# Redesigning a nanobody against a NIPSNAP domain-containing protein

Target, a NIPSNAP domain-containing protein: MFYRRKHYIIKSSFIETFNDHFNNTNLPNQLKHGSRLVGRWMRDQKDGTTEVFAIWEYDHYEDYIAIETQIKNDRAHVARIKDWYELHGGRDHVLSEYILEVKNEALEDTVSK

Starting nanobody binder, numbered sequentially along its chain: EVQLVESGGRLVRTGGSLRLSCAASGFTGSLFWEGWFRQAPGKEREVVAAILVETGRPTHASFVKGRFTISRDNAKNTVYLQMNSLKPEDTAVYYCAAEDPNPQKDGDDLFYWGQGTQVTVSS

Modelled complex:
């Protein structure tokens, strides 16, 4: 098993737009290409930002790499992502004002089987 | 920004050995993983091997297991692919690839690619 955590710091005023984008666009595409979602959560940081993170599961991390390659080659999906950024002021604007931090981290499973 | 430069691709005979190198530069932190893909004529690019940069844990595609070994020199930011027992089916352009775990500039998960190095295995 390979687990990764995708972690974000989001301006709280943007959180509904951000979560709608995940649910309507990114999640269906990830599932279509074979990713498995363990869960996705948010936590208000009380400073005008919201923490969001998801845990994804794969059989092996070469499967993660292969799936992400397929997603990046999915031209219709890539076009939907581009259009979403344009709708919200352009990529540079969204990344400077709303999506403040992004991390992708490998996780170690600690539970004995 | 991030630059990946492959070297070492050449013509070798079946059963021969070859070592590919990929030097990485232009990143501000640690990469998430580095690895090798290959693309044969008329086929899609496929993962050959990868290494998690933080832990050094390697993975290899099943079609190369036991023949190819990925390794990394952290001091040089260089990843290697040792290719043994080469077969004509291994003929392809080999690409170095990496992922930046902090793609804040781009906002999406972003793979970086080298220009590729040709490996040809003759009968």
């Amino acid at each position: 098993m390979f687990y990764r955590r995708k972690h974000y710091i989001i301006k709280s005023s943007f959180i509904e737009t951000f979560n709608d984008h995940f649910n309507n666009t990114n999640l269906p595409n990830q599932l279509k290409h074979g990713s498995r979602l363990v869960g996705r959560w948010m936590r208000d940081q009380k400073d005008g930002t919201t923490e969001v993170f998801a845990i994804w599961e794969y059989d092996h991390y070469e499967d993660y790499i292969a799936i992400e390659t397929q997603i990046k080659n999915d031209r219709a999906h890539v076009a939907r992502i581009k259009d979403w950024y344009e709708l919200h002021g352009g990529r540079d604007h969204v990344l400077s004002e709303y999506i403040l931090e992004v991390k992708n981290e490998a996780l170690e499973d600690t539970v004995s089987k | 920004e991030v630059q990946l430069v492959e070297s070492g691709g050449r013509l070798v005979r079946t059963g021969g050995s070859l070592r590919l190198s990929c030097a990485a530069s232009g990143f501000t932190g640690s990469l998430f993983w580095e690895g090798w893909f290959r693309q044969a004529p008329g086929k899609e690019r496929e993962v050959v091997a990868a290494i998690l940069v933080e832990t050094g844990r390697p993975t290899h595609a099943s079609f190369v297991k036991g023949r190819f070994t990925i390794s990394r020199d952290n001091a040089k930011n260089t990843v290697y692919l040792q290719m043994n027992s080469l077969k004509p089916e291994d003929t392809a352009v080999y690409y170095c690839a990496a992922e930046d775990p902090n793609p804040q500039k781009d906002g999406d998960d972003l793979f970086y690619w080298g220009q590729g190095t040709q490996v040809t295995v003759s009968s």

All structures and binding changes here are computed predictions, not measurements.

## Phe32Val and Thr59Ser

Q: Is predicted binding lost with Phe32Val and Thr59Ser?

A: Yes, it declines, so the starting design remains the incumbent. In CDR1, Phe32 rests against target Phe2, Tyr64 and Asn104 through Ala106, while CDR2's Thr59 touches target Tyr61 and hydrogen-bonds to Glu62. Smaller side chains may cover these surfaces poorly, but the mutant cannot be placed reliably.

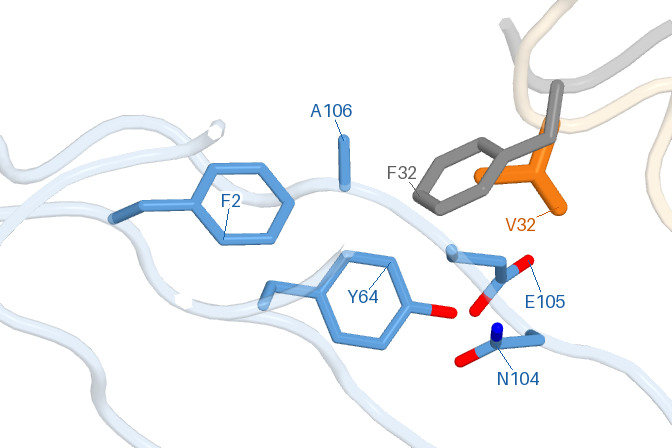
Phe32Val beside target Phe2, Tyr64 and Asn104, with the old side chain gray, the new orange and the target blue. In every panel, a dashed line is a polar contact in that particular model; the text goes by what most predictions agree on, which may be fewer bonds.

## Asn102Phe and Gly107Asp

Q: Should Asn102Phe with Gly107Asp count as a predicted downgrade?

A: No, essentially a lateral move, and the incumbent stays. In CDR3, Phe102 gains packing against target Lys103, but neighboring Pro103 loses its own against target Val102. Binder Asp107 finds no lasting partner.

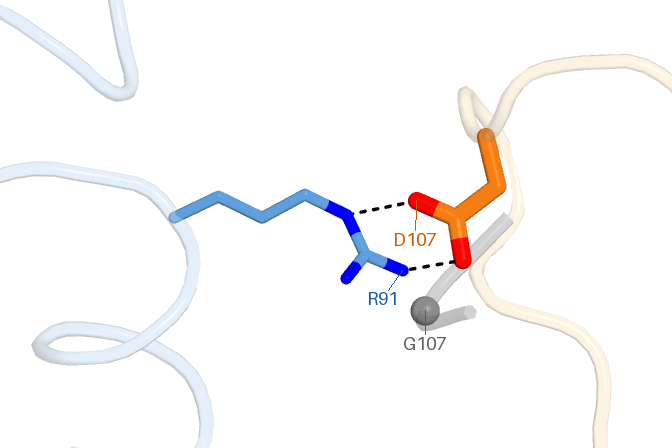
Gly107Asp near target Arg91, with the old binder overlaid on the new pose.

## Ile51Met and Pro58Phe

Q: Do Ile51Met and Pro58Phe hurt modelled binding?

A: Yes, they hurt it and are dropped. Both original CDR2 residues only graze target Tyr61, and the mutant has no dependable pose, so contacts leave the loss unexplained.

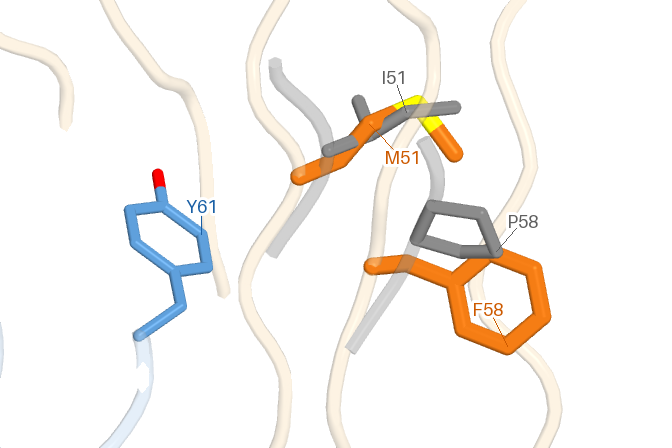
Ile51Met and Pro58Phe near target Tyr61.

## Pro101Ser and Phe111Trp

Q: Is the Pro101Ser, Phe111Trp mutant expected to bind worse?

A: No, better, and it becomes the incumbent. In CDR3, Ser101 keeps proline's backbone hydrogen bond to target Asn104. Trp111 covers target Glu68 and Lys72, as phenylalanine does, and also reaches Thr69. The larger ring may suit this helix, though either replacement could be responsible.

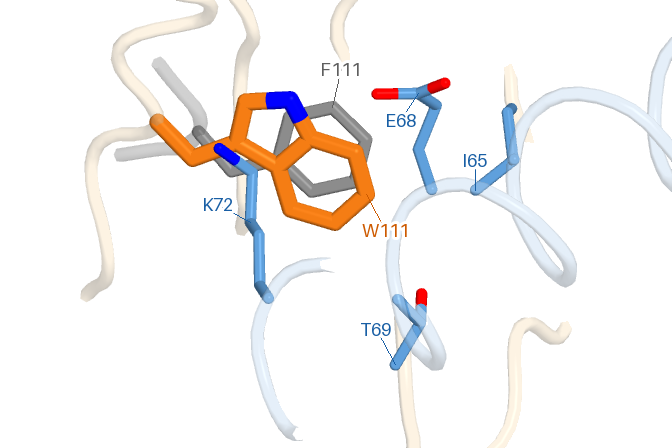
Phe111Trp with target Ile65, Glu68, Thr69 and Lys72.

## Ser101Ala and Pro103Gly

Q: Is computed binding lost with Ser101Ala and Pro103Gly?

A: No, it is preserved, and the incumbent stands. Binder Ala101 retains the backbone bond to target Asn104, which needs no hydroxyl. Gly103 gives up proline's packing against target Val102, but binder Lys105 now meets target Leu95, Ile99 and Val102, perhaps compensating.

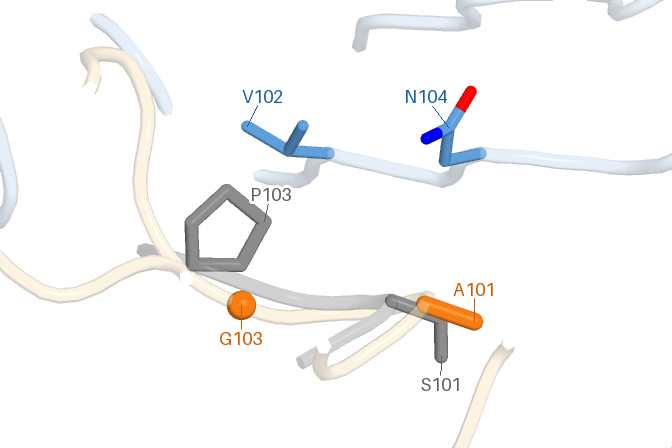
Ser101Ala and Pro103Gly beside target Val102 and Asn104.

## Pro103Gly and Lys105Leu

Q: Are Pro103Gly and Lys105Leu a predicted downgrade from the incumbent?

A: No, an upgrade, and both are carried forward. Whereas CDR3's Lys105 lacks a stable partner, leucine nestles among target Phe18, Trp84, Tyr85 and Ile99. Gly103 only brushes target Val102, but binder Gln104 gains a backbone hydrogen bond to target Lys6, and binder Asp106 forms salt bridges with target Arg4 and Lys6. Since Pro103Gly brings no gain alongside Ser101Ala, burying leucine in this hydrophobic patch is a likely contributor, possibly helped by glycine's flexibility.

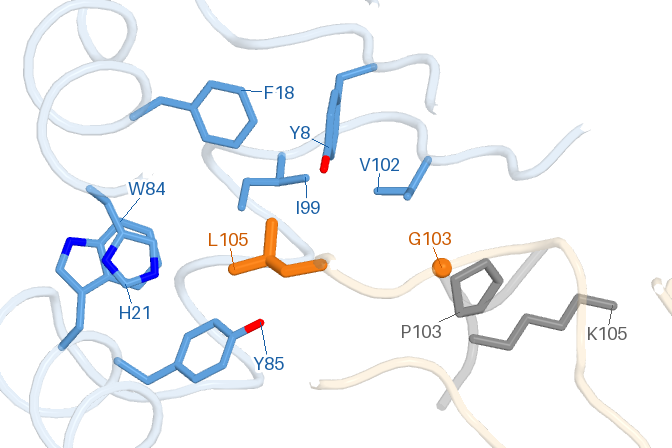
Lys105Leu and Pro103Gly with target Phe18, Trp84, Tyr85, Ile99 and Val102, the old binder overlaid on the new pose.

## Asn102Val and Leu105His

Q: Do Asn102Val and Leu105His weaken predicted binding?

A: No, it is essentially unchanged, and neither is adopted. Valine loses asparagine's hydrogen bond to target Lys103, and histidine keeps only target Tyr85 from leucine's patch. Binder Asp106 trades target Arg4 for a hydrogen bond to Asn26. The contacts do not explain why these losses cost so little.

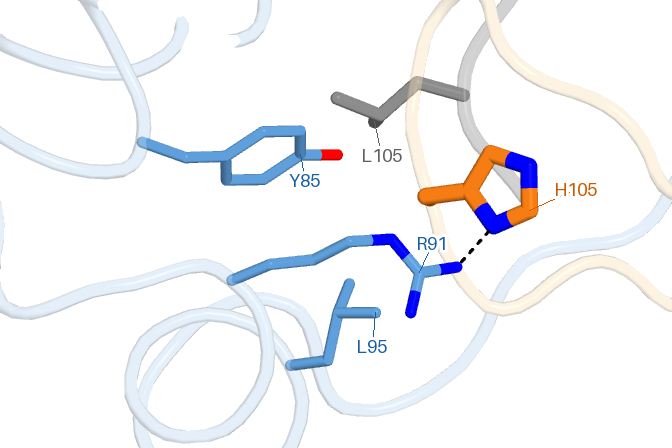
Leu105His with target Tyr85, Arg91 and Leu95, the old binder superimposed.

## Glu99Leu and Ser101Gly

Q: Is the Glu99Leu, Ser101Gly mutant predicted to bind worse?

A: Yes, worse, so it is set aside. CDR3's Glu99 hydrogen-bonds to target Tyr64 and Asn104, which leucine's nonpolar side chain cannot do. Gly101 keeps the backbone bond to target Asn104, making the missing carboxylate the likelier cause.

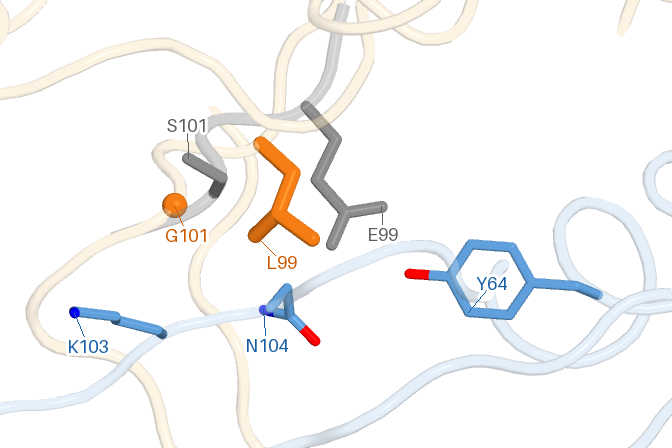
Glu99Leu and Ser101Gly near target Tyr64, Lys103 and Asn104.

## Trp33Val and Trp111Asn

Q: Is modelled binding lost with Trp33Val and Trp111Asn?

A: Yes, it declines, and both tryptophans stay. In CDR1, Val33 still touches target Ile65 and adds Tyr61, but Asn111 surrenders the ring's packing against target Glu68, Thr69 and Lys72. New framework contacts with target Lys72 and Asn73 apparently cannot make up for the lost aromatic surface.

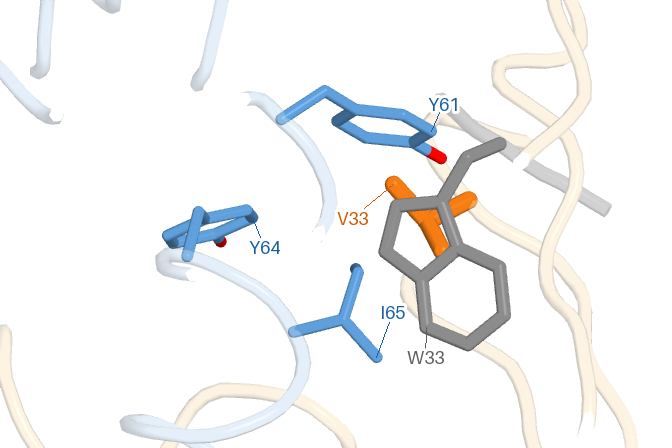
Trp33Val beside target Tyr61, Tyr64 and Ile65.

## Trp33Leu and Thr59Met

Q: Should Trp33Leu with Thr59Met be considered a computed downgrade?

A: Yes, a large one, and the incumbent holds. Both new side chains touch target Tyr61 and Ile65, but methionine lacks threonine's hydrogen bond to target Glu62. Binder Glu99 also loses its packing against target Tyr64 and sits near the like-charged Glu68. Extra nonpolar contact seems a poor trade for these disturbances.

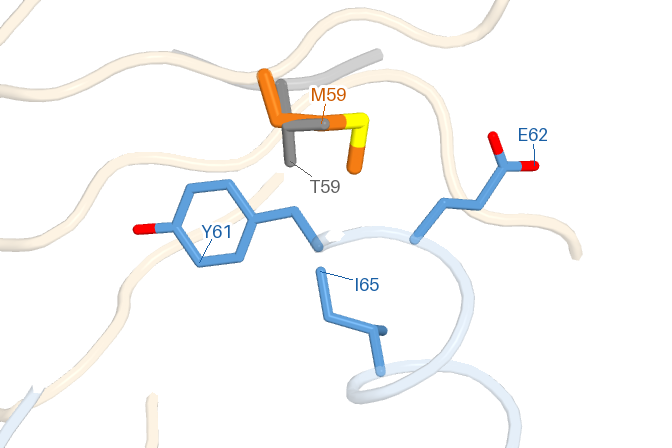
Thr59Met with target Tyr61, Glu62 and Ile65.

## Ser101Gly and Asp109Glu

Q: Do Ser101Gly and Asp109Glu hurt expected binding?

A: No, it hardly changes, and the incumbent remains. Like aspartate, CDR3's Glu109 forms a salt bridge with target Lys6 and a backbone hydrogen bond to Lys72, so either acid appears to fit. Gly101 loses the bond to target Asn104, perhaps offset by binder Asp106 engaging target Tyr8 and Asn26.

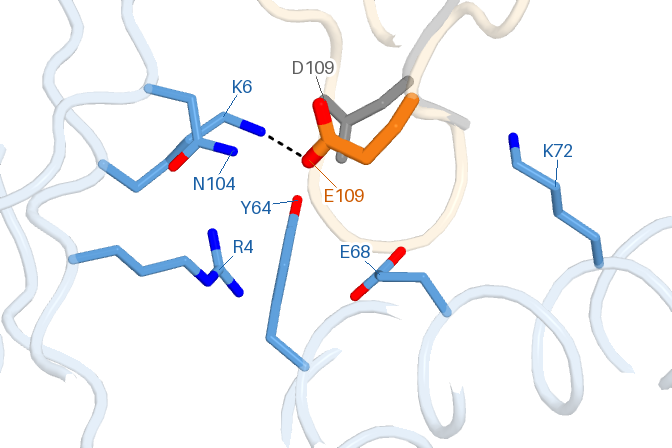
Asp109Glu near target Lys6, Glu68 and Lys72.

## Leu52His and Gly103Lys

Q: Is the Leu52His, Gly103Lys mutant expected to bind worse?

A: Yes, far worse, and it is discarded. In CDR2, His52 still lies against target Tyr61 and Ala106 but loses the backbone hydrogen bond to Tyr61. The new lysine, like glycine, only skims target Val102. Binder Leu105 loses its packing with target Trp84 and Tyr85, as does Glu99 with target Tyr64, suggesting a wider disturbance of CDR3.

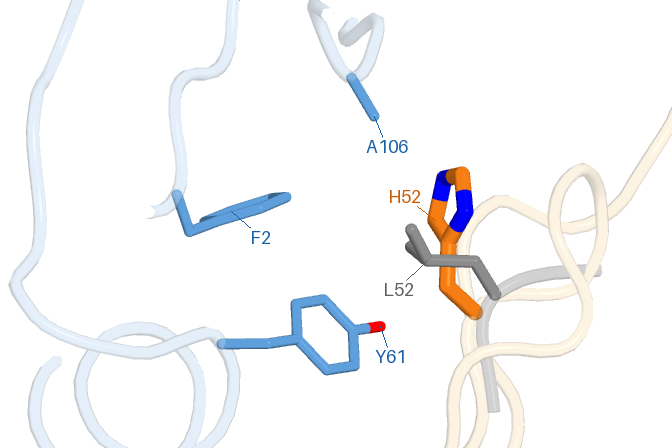
Leu52His beside target Phe2, Tyr61 and Ala106.

## Trp33Leu and Thr59His

Q: Is predicted binding lost with Trp33Leu and Thr59His?

A: Yes, it falls, so neither is kept. Binder Leu33 touches target Tyr61 instead of Ile65, and His59 meets target Glu62 without threonine's hydrogen bond. As in the other Trp33Leu mutant, binder Glu99 approaches target Glu68, hinting that tryptophan helps keep these negative charges apart.

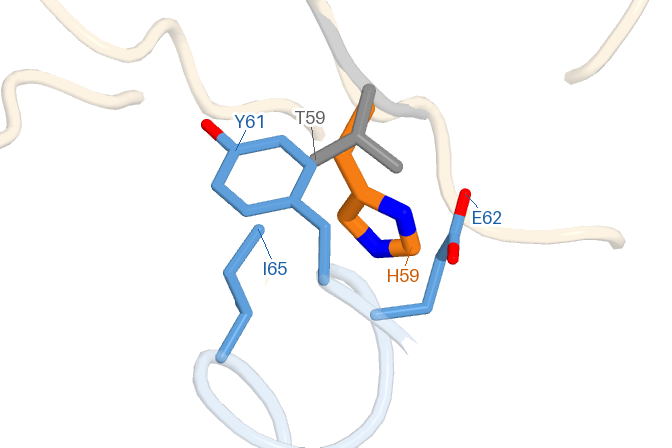
Thr59His with target Tyr61, Glu62 and Ile65, the old binder superimposed.

## Leu52Ile and Glu99Asp

Q: Do Leu52Ile and Glu99Asp amount to a modelled downgrade?

A: Yes, a downgrade, leaving the incumbent in place. Aspartate keeps the charge but seems too short to hydrogen-bond with target Tyr64 and Asn104. Isoleucine exchanges target Ala106 for Phe2 and loses the backbone bond to Tyr61. Either conservative replacement could carry the cost.

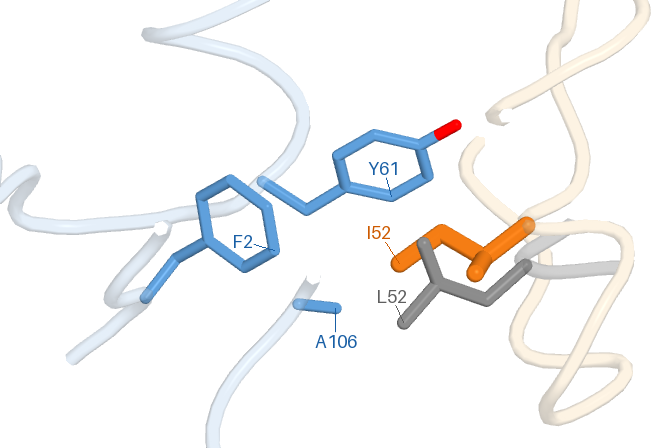
Leu52Ile near target Phe2, Tyr61 and Ala106.

## Phe32Gln and Gly103Leu

Q: Do Phe32Gln and Gly103Leu harm computed binding?

A: Yes, severely, and both are dropped. Polar glutamine replaces a ring lying across target Arg4, Tyr64 and Asn104 through Ala106, while leucine adds bulk where glycine scarcely reaches target Val102. With no trustworthy pose for the mutant, lost aromatic packing is only a plausible explanation.

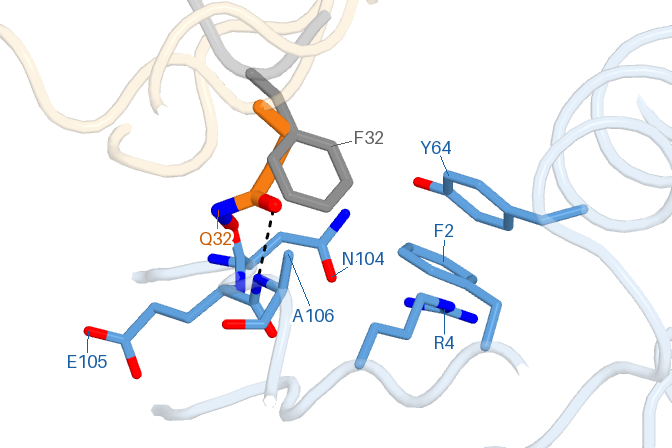
Phe32Gln with target Arg4, Tyr64 and Asn104 through Ala106.

## Ala50Phe and Leu105Thr

Q: Is the Ala50Phe, Leu105Thr mutant predicted to bind worse?

A: Yes, worse, so the incumbent stays. In CDR2, Phe50 trades alanine's backbone bond to target Tyr61 for packing against Tyr61, Glu62 and Ile65. It may crowd its neighbors, since binder Phe37 loses target Ile65 and binder Thr59 its bond to target Glu62. Meanwhile, the smaller Thr105 only grazes leucine's hydrophobic patch.

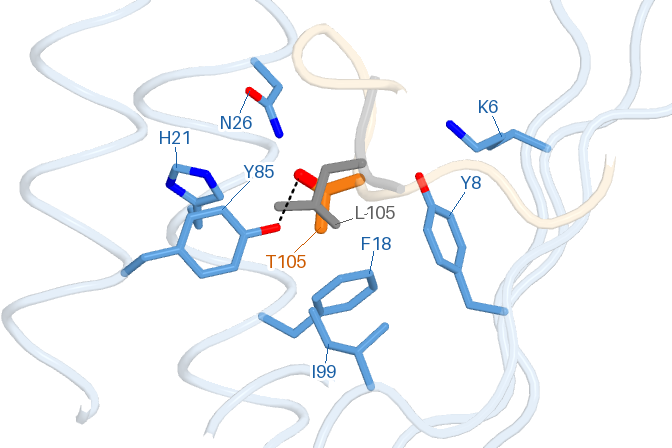
Leu105Thr near target Phe18, Tyr85 and Ile99.

## Gln104Thr and Gly107Asp

Q: Is expected binding lost with Gln104Thr and Gly107Asp?

A: No, it is gained, and this mutant becomes the incumbent. Thr104 keeps the backbone bond to target Lys6 and swaps a hydrogen bond to Arg91 for packing against Leu95. Where glycine makes only glancing contact, Asp107 hydrogen-bonds to target Asn29, Gln30 and His77, despite nearby Glu68. Binder Asp106 gives up target Arg4 but engages Tyr8 and Asn26. Gly107Asp finds no partner in the earlier mutant, so its bonds here may depend on the remodelled loop, though neither replacement is tested alone.

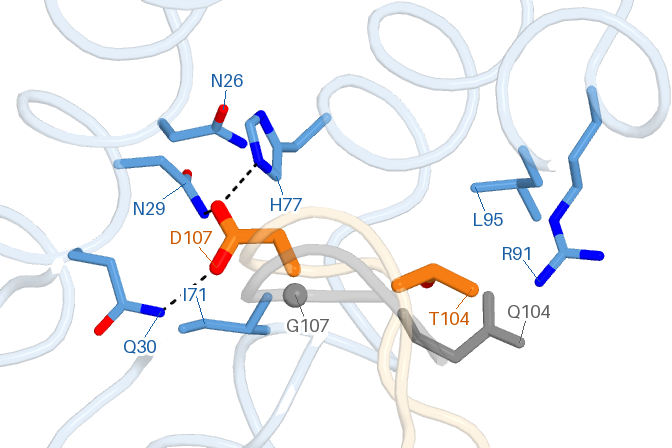
Gly107Asp and Gln104Thr with target Asn29, Gln30, His77, Arg91 and Leu95.

## Phe32Ser and Thr59Lys

Q: Should Phe32Ser with Thr59Lys count as a predicted downgrade?

A: Yes, a steep one, and neither is retained. Serine removes the ring resting against target Tyr64 and Asn104 through Ala106, and lysine removes the hydroxyl suited to target Glu62. Either loss could matter, but no reliable pose emerges to check.

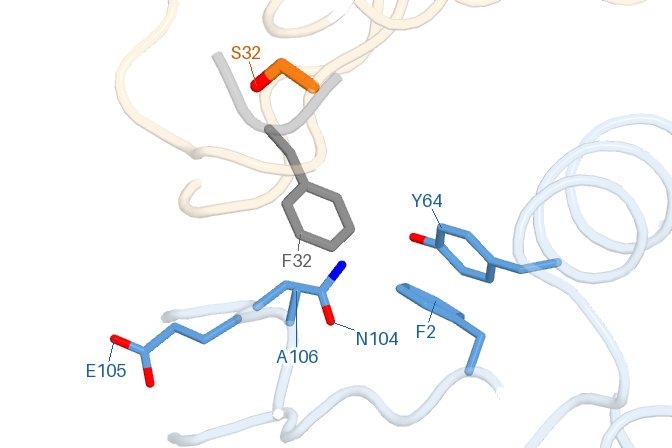
Phe32Ser beside target Phe2, Tyr64 and Asn104 through Ala106.

## Ser101Ala and Asn102Ile

Q: Do Ser101Ala and Asn102Ile hurt modelled binding?

A: No, it is essentially unchanged, and the incumbent stands. Alanine loses serine's hydrogen bond to target Lys103 but preserves the backbone pairing with Asn104, apparently enough here. Isoleucine, like asparagine, merely brushes target Val102 and Lys103.

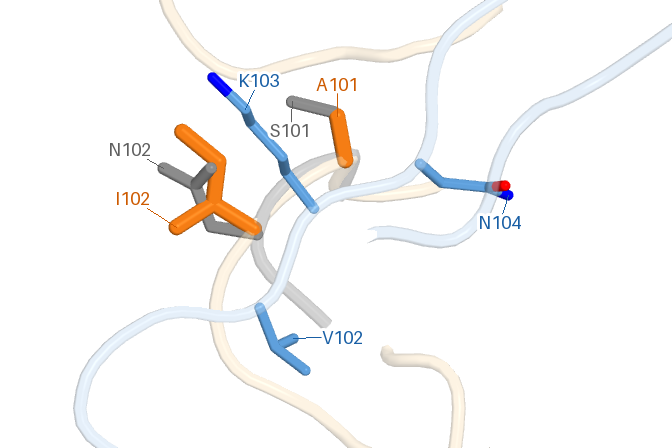
Ser101Ala and Asn102Ile near target Val102, Lys103 and Asn104.

## What this target wants

The best design carries Pro101Ser, Pro103Gly, Gln104Thr, Lys105Leu, Gly107Asp and Phe111Trp, all in CDR3. It is predicted to bind far better than the start, with moderate confidence in its interface.

Final sequence: EVQLVESGGRLVRTGGSLRLSCAASGFTGSLFWEGWFRQAPGKEREVVAAILVETGRPTHASFVKGRFTISRDNAKNTVYLQMNSLKPEDTAVYYCAAEDSNGTLDDDDLWYWGQGTQVTVSS

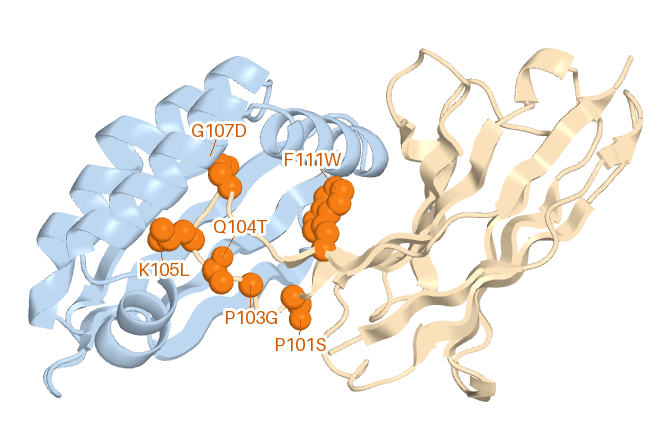
The final complex, with the target pale blue, the binder pale orange and side chains changed from the start as orange spheres.

The predictions favor aromatic binder residues at 32, 33 and 111, covering the target helix from Tyr64 to Lys72 and the strand around Asn104. They also favor binder Leu52 against target Tyr61, Thr59 bonding to target Glu62, and Glu99 reaching target Tyr64 and Asn104. Every mutant that gives up one of these fares worse, although paired replacements blur individual blame.

Elsewhere in CDR3, the favored combination puts leucine at 105 against target Phe18, Trp84 and Tyr85, with histidine tolerated, alongside Gly103 and Thr104. Acids at 106 through 109 meet target Lys6, Arg91 and the polar cluster of Asn29, Gln30 and His77. Binder positions 101 and 102 appear forgiving. The predictions argue against shrinking the aromatics or shortening Glu99 or removing its charge, and more tentatively against bulk at 50, 59 or 103.